# Reading an antibody interface on a bacterial nucleoside phosphorylase

On this target, a glutamate lies within reach of several tyrosines, offering a binder negative charge and aromatic surface in one place. The target is a pyrimidine/purine nucleoside phosphorylase from bacteria, and the sequence shown may be one domain of it.

Target: MDFTNATIIKKANVYFDGKVSSRTVVLPSGERKTLGFMMPGEYVFGTDAPELMELLAGQAEVRLKEEDPPKTYREGDTFSVPGKSSYSIRAITCLDYCCSYL

The binder is an antibody Fv, with a heavy chain (HC) and a light chain (LC).

Starting design: VH: QVQLVQSGAEVKKPGSSVKVSCKASGGDLSDFAIGWVRQAPGQGLEWVGSVDPFFDIRNYARKFQGRVTITADKSSNIAYMELTSLRFEDTAVYYCARILYYATRSRSRASSSHMRVWGQGTTVTVSS VL: QSALTQPPSASGSPGQSVTISCTGTYNAFLEGAPFSWYQQHAGKVPKLMIFENSIRRSGVPDRFSGSKSGNTASLTVSGLQAEDEADYYCSSSAYGNSHIVFGGGTKLTVL

In silico complex, binder last:
């Protein structure tokens, strides 16, 4: 579902020399989200606040703990990450995603 | 579950070349970068270079520029490091390792990398 | 010309704490880049212990801790055990994520 009446922060968030990038949007409620794009590859993201990741396009394998078997996610799927934690994500394809900060 | 298995030990003469292989299993080499690190006897770890198969980007430490070629064969899931014009000081254990990229949302434009998965190492001895 | 400087050795008795320093030089080291620490027992492959200055890899005992102040990273091993006797290397980035640099290594001896 598209966002309406959102504030869009012009300056991009850039990670890994541009392999991952996003834009921050703030909804009228004050809720903050990032709309992002990942090139194929494997990345580890640390969390401060808890995160809800929603895949908008593409496929990925995700581990919340290094020892876990990977779980495959695709368009329409979501996963949650606890705050002050981390996860690894392998973008099998280019990924289009929305990350919510809870 | 990614594992890296390297080719066996090599004994080479000065002026020759060596090509070390690094086969990935439990993961697709096309999806991650491979770095190469060497360690001469009694010495520390030294960065040699890397290949990122997706972008086809190869980066070599300045010391090795012109003598090293690092490649990835995505179809066989094998990465290679070739070092030419071998010298006695090239005697070392050569490791391959999977490069993992790390960032937090708060540190945009300041991400990092590290190596969690290492091959077993390949001893290259250069002697006359 | 190492971008990261470590003391060549450190020692402690069982149960004590030992801190190993790692200082980046301004010219060759990517300022602000996080540090990682690797442990290497004699004849073994290096093992990642700490990344992002202070985050322990899964399975690493909590007696290993890392910190950073300015361009100096520190690895502290508390409750020192005989098995901690190994070489320890810091690492960080130079000129981007794909160019990794290592310190010269610190041999930790458990007395």
């Amino acid at each position: 579902m598209d966002f309406t009446n959102a504030t869009i922060i012009k300056k991009a968030n850039v990670y890994f020399d541009g392999k991952v990038s996003s834009r921050t949007v703030v909804l009228p409620s004050g809720e903050r989200k990032t709309l992002g794009f990942m090139m194929p590859g494997e990345y580890v993201f640390g969390t401060d606040a808890p995160e809800l990741m929603e895949l908008l396009a593409g496929q990925a394998e995700v581990r919340l703990k290094e020892e876990d078997p990977p779980k495959t996610y695709r368009e329409g799927d979501t996963f949650s990450v606890p705050g002050k934690s981390s996860y690894s994500i392998r973008a099998i394809t280019c990924l289009d995603y929305c990350c919510s900060y809870l | 579950q990614v594992q890296l298995v390297q080719s066996g030990a090599e004994v080479k003469k000065p002026g020759s070349s060596v090509k070390v292989s690094c086969k990935a299993s439990g993961g697709d080499l096309s999806d991650f970068a491979i770095g190469w690190v060497r360690q001469a006897p009694g010495q520390g770890l030294e960065w040699v270079g890397s290949v990122d198969p997706f972008f086809d980007i190869r980066n070599y430490a300045r010391k090795f520029q012109g003598r090293v070629t690092i490649t990835a064969d995505k179809s066989s899931n094998i990465a290679y490091m070739e070092l030419t014009s071998l010298r006695f000081e090239d005697t070392a254990v050569y490791y391959c390792a999977r490069i993992l990229y790390y960032a937090t949302r708060s540190r945009s434009r300041a991400s990092s990398s590290h190596m969690r998965v290492w091959g077993q190492g390949t001893t290259v001895t250069v002697s006359s | 010309q190492s971008a990261l400087t470590q003391p060549p050795s450190a020692s402690g008795s069982p149960g004590q704490s030992v801190t190993i320093s790692c200082t980046g030089t301004y010219n060759a080291f990517l300022e602000g880049a996080p540090f990682s620490w690797y442990q290497q027992h004699a004849g073994k492959v290096p093992k990642l212990m700490i990344f992002e200055n202070s985050i322990r890899r899964s399975g690493v005992p909590d007696r290993f801790s890392g910190s950073k102040s300015g361009n100096t990273a520190s690895l502290t091993v508390s409750g020192l055990q005989a098995e901690d006797e190994a070489d320890y290397y810091c690492s960080s980035s130079a000129y981007g994520n794909s160019h990794i640099v290592f310190g010269g290594g610190t041999k930790l001896t458990v007395l």

Residues are numbered sequentially along each chain. Nothing here is measured: a model generated the interfaces, and the effects on binding were predicted by scoring them.

That glutamate is target E51. In the starting model, HC R105 forms a salt bridge with it and hydrogen-bonds to target Y87 and Y101. R105 belongs to CDR-H3, the long loop that supplies most of the interface. Nearby, the backbone of HC Y101 and A103 pairs with the backbone of target V44 and G46. Around this center, HC D31 bonds to target R90, and HC F54 and F55 pack against M39. Each trial below changes one residue of the current best design, called the baseline.

## The outer loops: CDR-H1 and CDR-L3

What happens with S to N at HC position 30, in CDR-H1? There is no real predicted change, so the baseline stays. Neither the serine nor the asparagine makes a lasting contact with the target, which probably leaves this mutation little to act on.

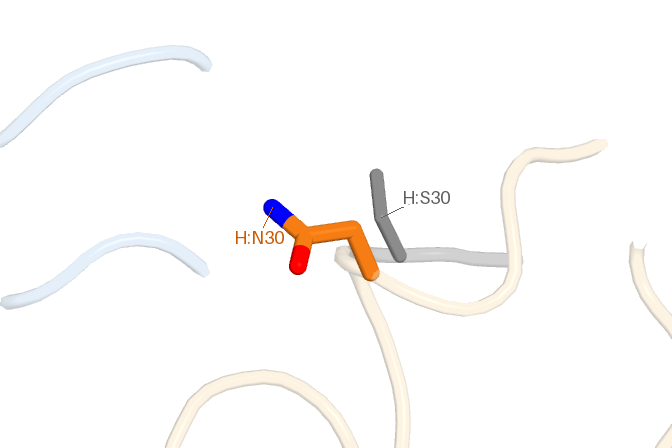
S to N at HC position 30, with the old side chain in gray and the new one in orange; no target residue, which would be blue, is close enough to be drawn. In every panel, a dashed line is a polar contact in that particular model; the text counts only contacts that most of the models share.

How does the light chain respond to N to E at LC position 97, in CDR-L3? This design is predicted to bind about as well as the baseline, which is kept. The asparagine only grazes target F16 and D17, and the glutamate makes no steady contact at all. Glutamate and D17 are both negative, so there is probably little to draw them together. Elsewhere, HC R105 loses its hydrogen bond to target Y101.

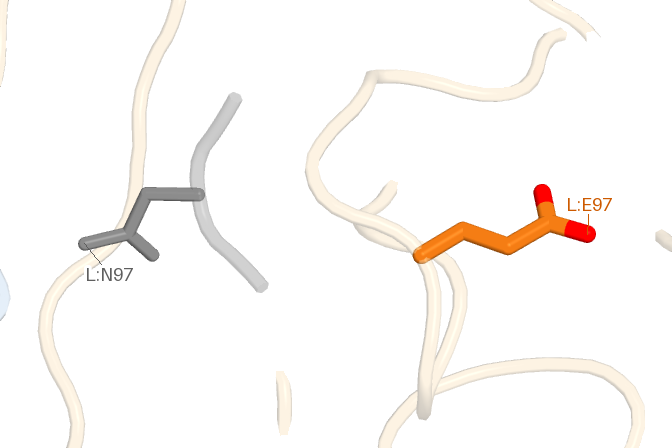
N to E at LC position 97, with the old binder laid onto the new pose; no target residue is close enough to be drawn.

## Along CDR-H3, from S111 to R116

Can a larger, greasy side chain replace a small polar one, S to I at HC position 111? It makes a poorer predicted binder, and the baseline remains. The serine side chain hydrogen-bonds to the backbone of target F16 and also packs against that residue. The isoleucine is not placed reliably by the model. Its side chain has no polar group, so it cannot replace the hydrogen bond, a likely part of the loss.

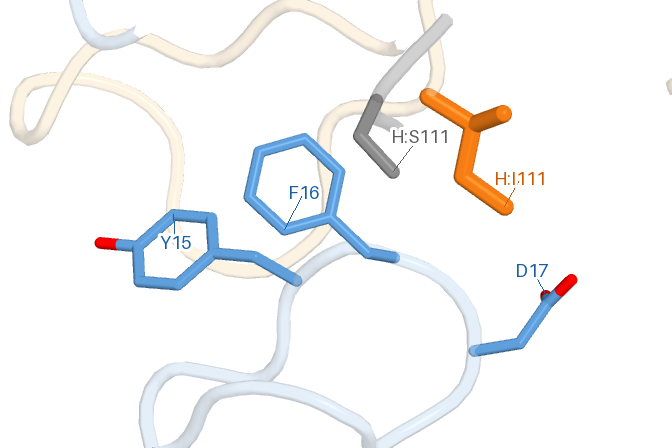
S to I at HC position 111, shown with target Y15, F16 and D17.

Is there something to win by adding positive charge with S to R at HC position 106? The prediction barely moves, and the baseline is unchanged. The serine has only slight contact with target D48, while the arginine packs against it and forms a salt bridge. At the same time, HC Y101 loses its hydrogen bond to target K19. That loss may offset the new contact, though the model does not separate the two effects.

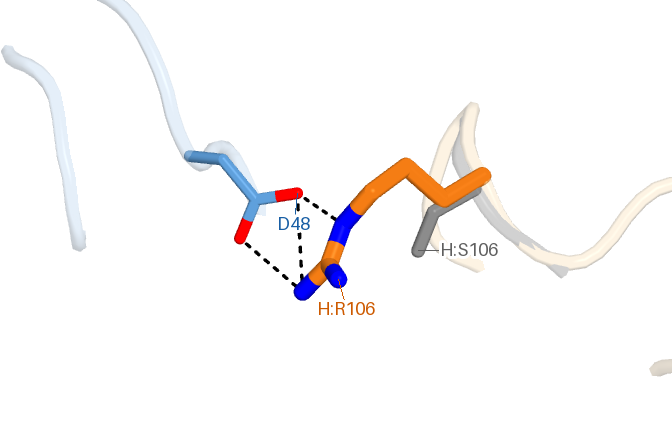
S to R at HC position 106, shown with target D48.

What if a side chain is removed altogether, R to G at HC position 107? A predicted loss follows, so the arginine stays in the baseline. It had made only a light contact with target Y15, and the glycine has no reliable placement. Glycine makes a backbone more flexible, which may unsettle the loop, but the lost contact alone is too small to account for the result.

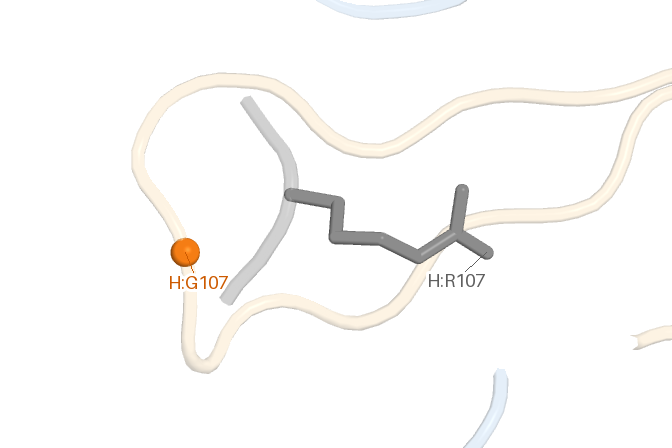
R to G at HC position 107, with no target residue close enough to be drawn.

Next door to R105, what does T to N at HC position 104 do? The result is a large predicted gain, and N104 enters the baseline. Both residues pack against target G46, but the asparagine adds a hydrogen bond to D48. Its polar amide is a natural partner for an acid, which probably contributes.

The surroundings shift too. HC R107 gains a salt bridge with D48, while R105 now packs on target Y15 and hydrogen-bonds to Y97. In exchange, R105 loses its hydrogen bond to Y101 and its backbone's bond to Y15, and HC Y101 loses its bond to K19. The gain therefore can't be assigned to the new hydrogen bond alone.

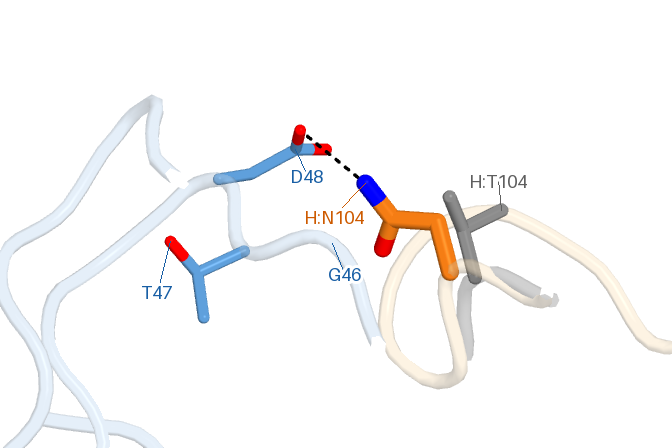
T to N at HC position 104, shown with target G46, T47 and D48.

Does reversing a charge matter at the end of the loop, R to D at HC position 116? Hardly, according to the prediction, and the baseline keeps its arginine. R116 forms a salt bridge with target E66, whereas the aspartate makes no steady contact, as expected for two negative charges. The level result suggests that this salt bridge adds little to predicted binding.

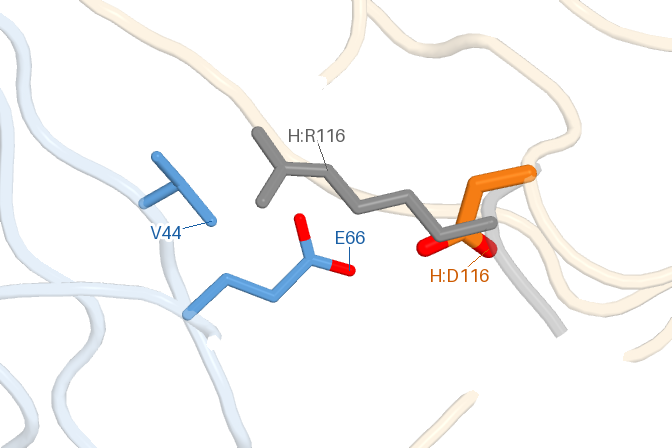
R to D at HC position 116, shown with target V44 and E66.

## CDR-L3 beside F16 and D17

The light chain position returns with a different chemistry: what does N to V at LC position 97 bring? This is a better predicted binder, and V97 joins the baseline. The asparagine only brushed F16 and D17; the valine packs against both, and its backbone hydrogen-bonds to D17. A nonpolar side chain likely suits the aromatic F16 better than the polar asparagine or the charged glutamate.

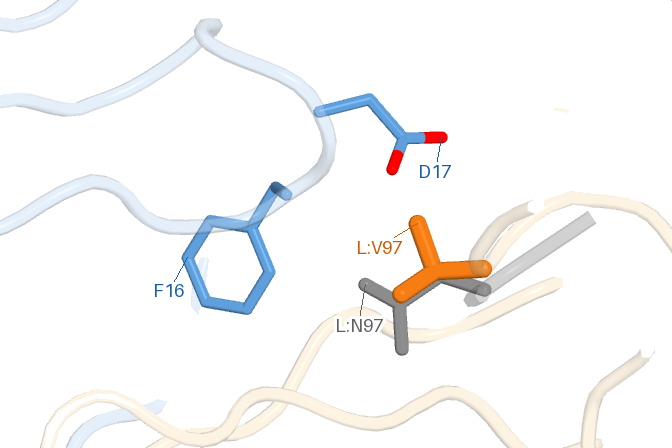
N to V at LC position 97, shown with target F16 and D17.

## The center of CDR-H3 against the target strand

How much rests on the arginine that meets E51? The test is R to P at HC position 105. Predicted binding stays level, and the baseline keeps R105. The arginine packs on target Y15 and F45, forms the salt bridge with E51, and hydrogen-bonds to Y87 and Y97. The proline keeps only the packing on Y15 and F45. Nearby, HC S106 gains packing on D48 and loses it on Y101. Perhaps the retained packing matters more than the polar bonds, but the contacts do not settle why losing so many costs so little.

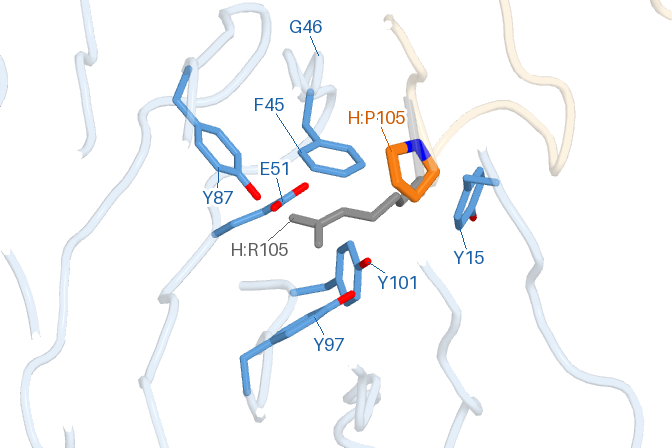
R to P at HC position 105, shown with target Y15, F45, G46, E51, Y87, Y97 and Y101.

What changes when an aromatic ring gives way to a smaller nonpolar side chain, Y to L at HC position 101? There is a predicted gain, and L101 becomes part of the baseline. The tyrosine packs on target F16, K19 and Y43. The leucine keeps F16 and Y43 but lets go of K19, and the backbone pairing with V44 survives. Leucine is nonpolar and so fits an aromatic surface, but the contacts do not show why it should beat tyrosine.

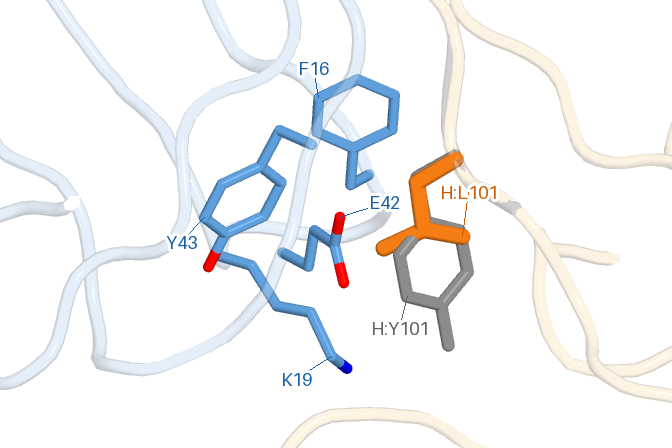
Y to L at HC position 101, shown with target F16, K19, E42 and Y43.

Would a negative charge do at the same place, L to D at HC position 101? The predicted loss is large, and L101 stays. The aspartate still packs on F16 but loses Y43 and the backbone pairing with V44. Farther away, HC D31 no longer packs on R90, F54 on P40, or L100 on V44. A charged side chain is probably a poor match for this aromatic surface.

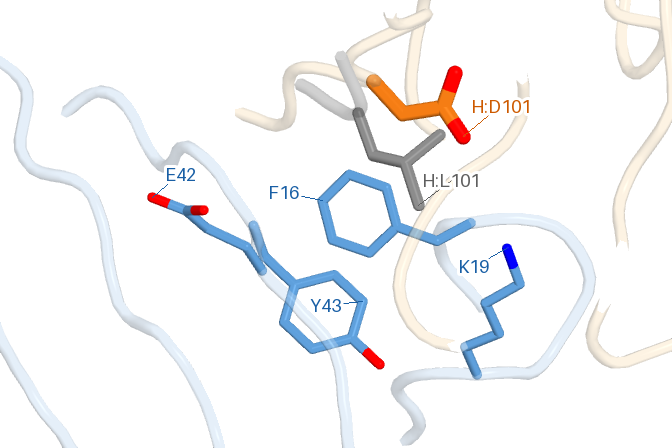
L to D at HC position 101, shown with target F16, K19, E42 and Y43.

Can a ring make more of position 106, with S to H in the heavy chain? Predicted binding is about the same, so the serine remains in the baseline. In this baseline, S106 hydrogen-bonds to the backbone of D48 and packs on target Y101. The histidine packs on T47, D48, A49, E51 and Y101, and hydrogen-bonds to E51 and the backbone of A49. HC R107 also gains packing on D48. As with arginine here, more contacts bring no predicted benefit, and the model gives no clear reason.

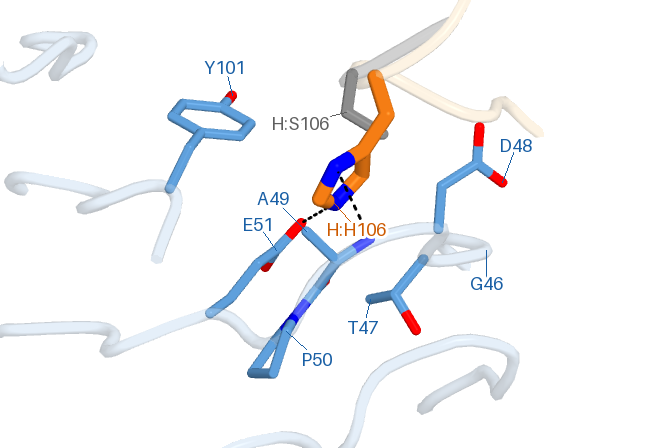
S to H at HC position 106, shown with target G46, T47, D48, A49, P50, E51 and Y101.

And what of Y to K at HC position 102, beside the paired strand? Here the design becomes a far poorer predicted binder, and Y102 is retained. The tyrosine packs against target V44 and G46, while the lysine has no dependable position in the model. Trading an aromatic ring for a charged, flexible chain probably gives up good packing on V44.

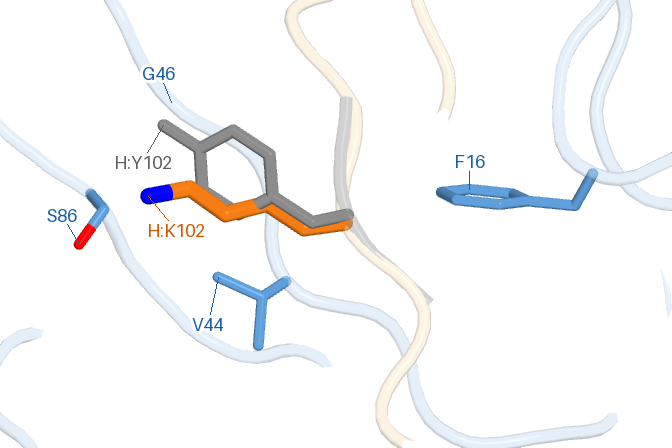
Y to K at HC position 102, shown with target F16, V44, G46 and S86.

Finally, how much does one small polar group matter, S to A at HC position 111? A large predicted loss follows, and the serine stays. S111 packs on Y15 and F16 and hydrogen-bonds to the F16 backbone; the alanine packs on F16 alone. Without a hydroxyl, alanine can't make that hydrogen bond, which is likely part of the cost.

Other contacts move as well. HC L100 loses its packing on V44, and LC V97 loses its backbone bond to D17. HC R107 gains packing on D48, LC S58 gains a hydrogen bond to target E67, and HC R109 is no longer close to the like-charged K11.

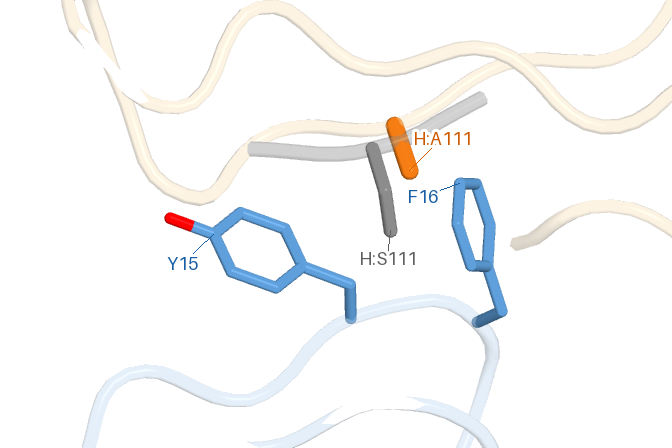
S to A at HC position 111, shown with target Y15 and F16.

The best design overall carries three mutations: T to N at HC position 104, N to V at LC position 97, and Y to L at HC position 101. Its predicted advantage over the starting design is large, and its modelled interface is confident.

Final design: VH: QVQLVQSGAEVKKPGSSVKVSCKASGGDLSDFAIGWVRQAPGQGLEWVGSVDPFFDIRNYARKFQGRVTITADKSSNIAYMELTSLRFEDTAVYYCARILLYANRSRSRASSSHMRVWGQGTTVTVSS VL: QSALTQPPSASGSPGQSVTISCTGTYNAFLEGAPFSWYQQHAGKVPKLMIFENSIRRSGVPDRFSGSKSGNTASLTVSGLQAEDEADYYCSSSAYGVSHIVFGGGTKLTVL

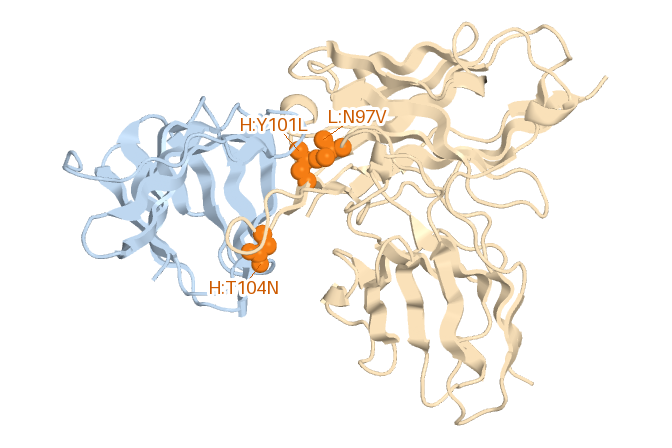
The whole final complex, with the target in pale blue, the binder in pale orange, and the side chains that differ from the start as orange spheres.

## What this target wants from a binder

The predictions favor a CDR-H3 that lies along target V44 to G46 and suits each neighbor's chemistry. At HC 101, facing F16 and Y43, they favor a nonpolar side chain: leucine over tyrosine, with aspartate far behind. At HC 102, the aromatic tyrosine is favored over lysine beside V44 and G46. HC 104 favors asparagine near D48, although neighboring contacts changed with it.

HC 111 favors a small side chain that can hydrogen-bond to the F16 backbone; both nonpolar replacements are predicted to be worse. At LC 97, nonpolar valine is favored beside F16, while asparagine and glutamate are about level. HC 107 favors arginine over glycine, for reasons only partly visible.

More contacts do not guarantee a gain. Arginine and histidine at HC 106 add several without a predicted benefit, and HC 105 and 116 can lose salt bridges at little predicted cost. What the predictions advise against is charge at HC 101 or 102, and the loss of the serine at HC 111.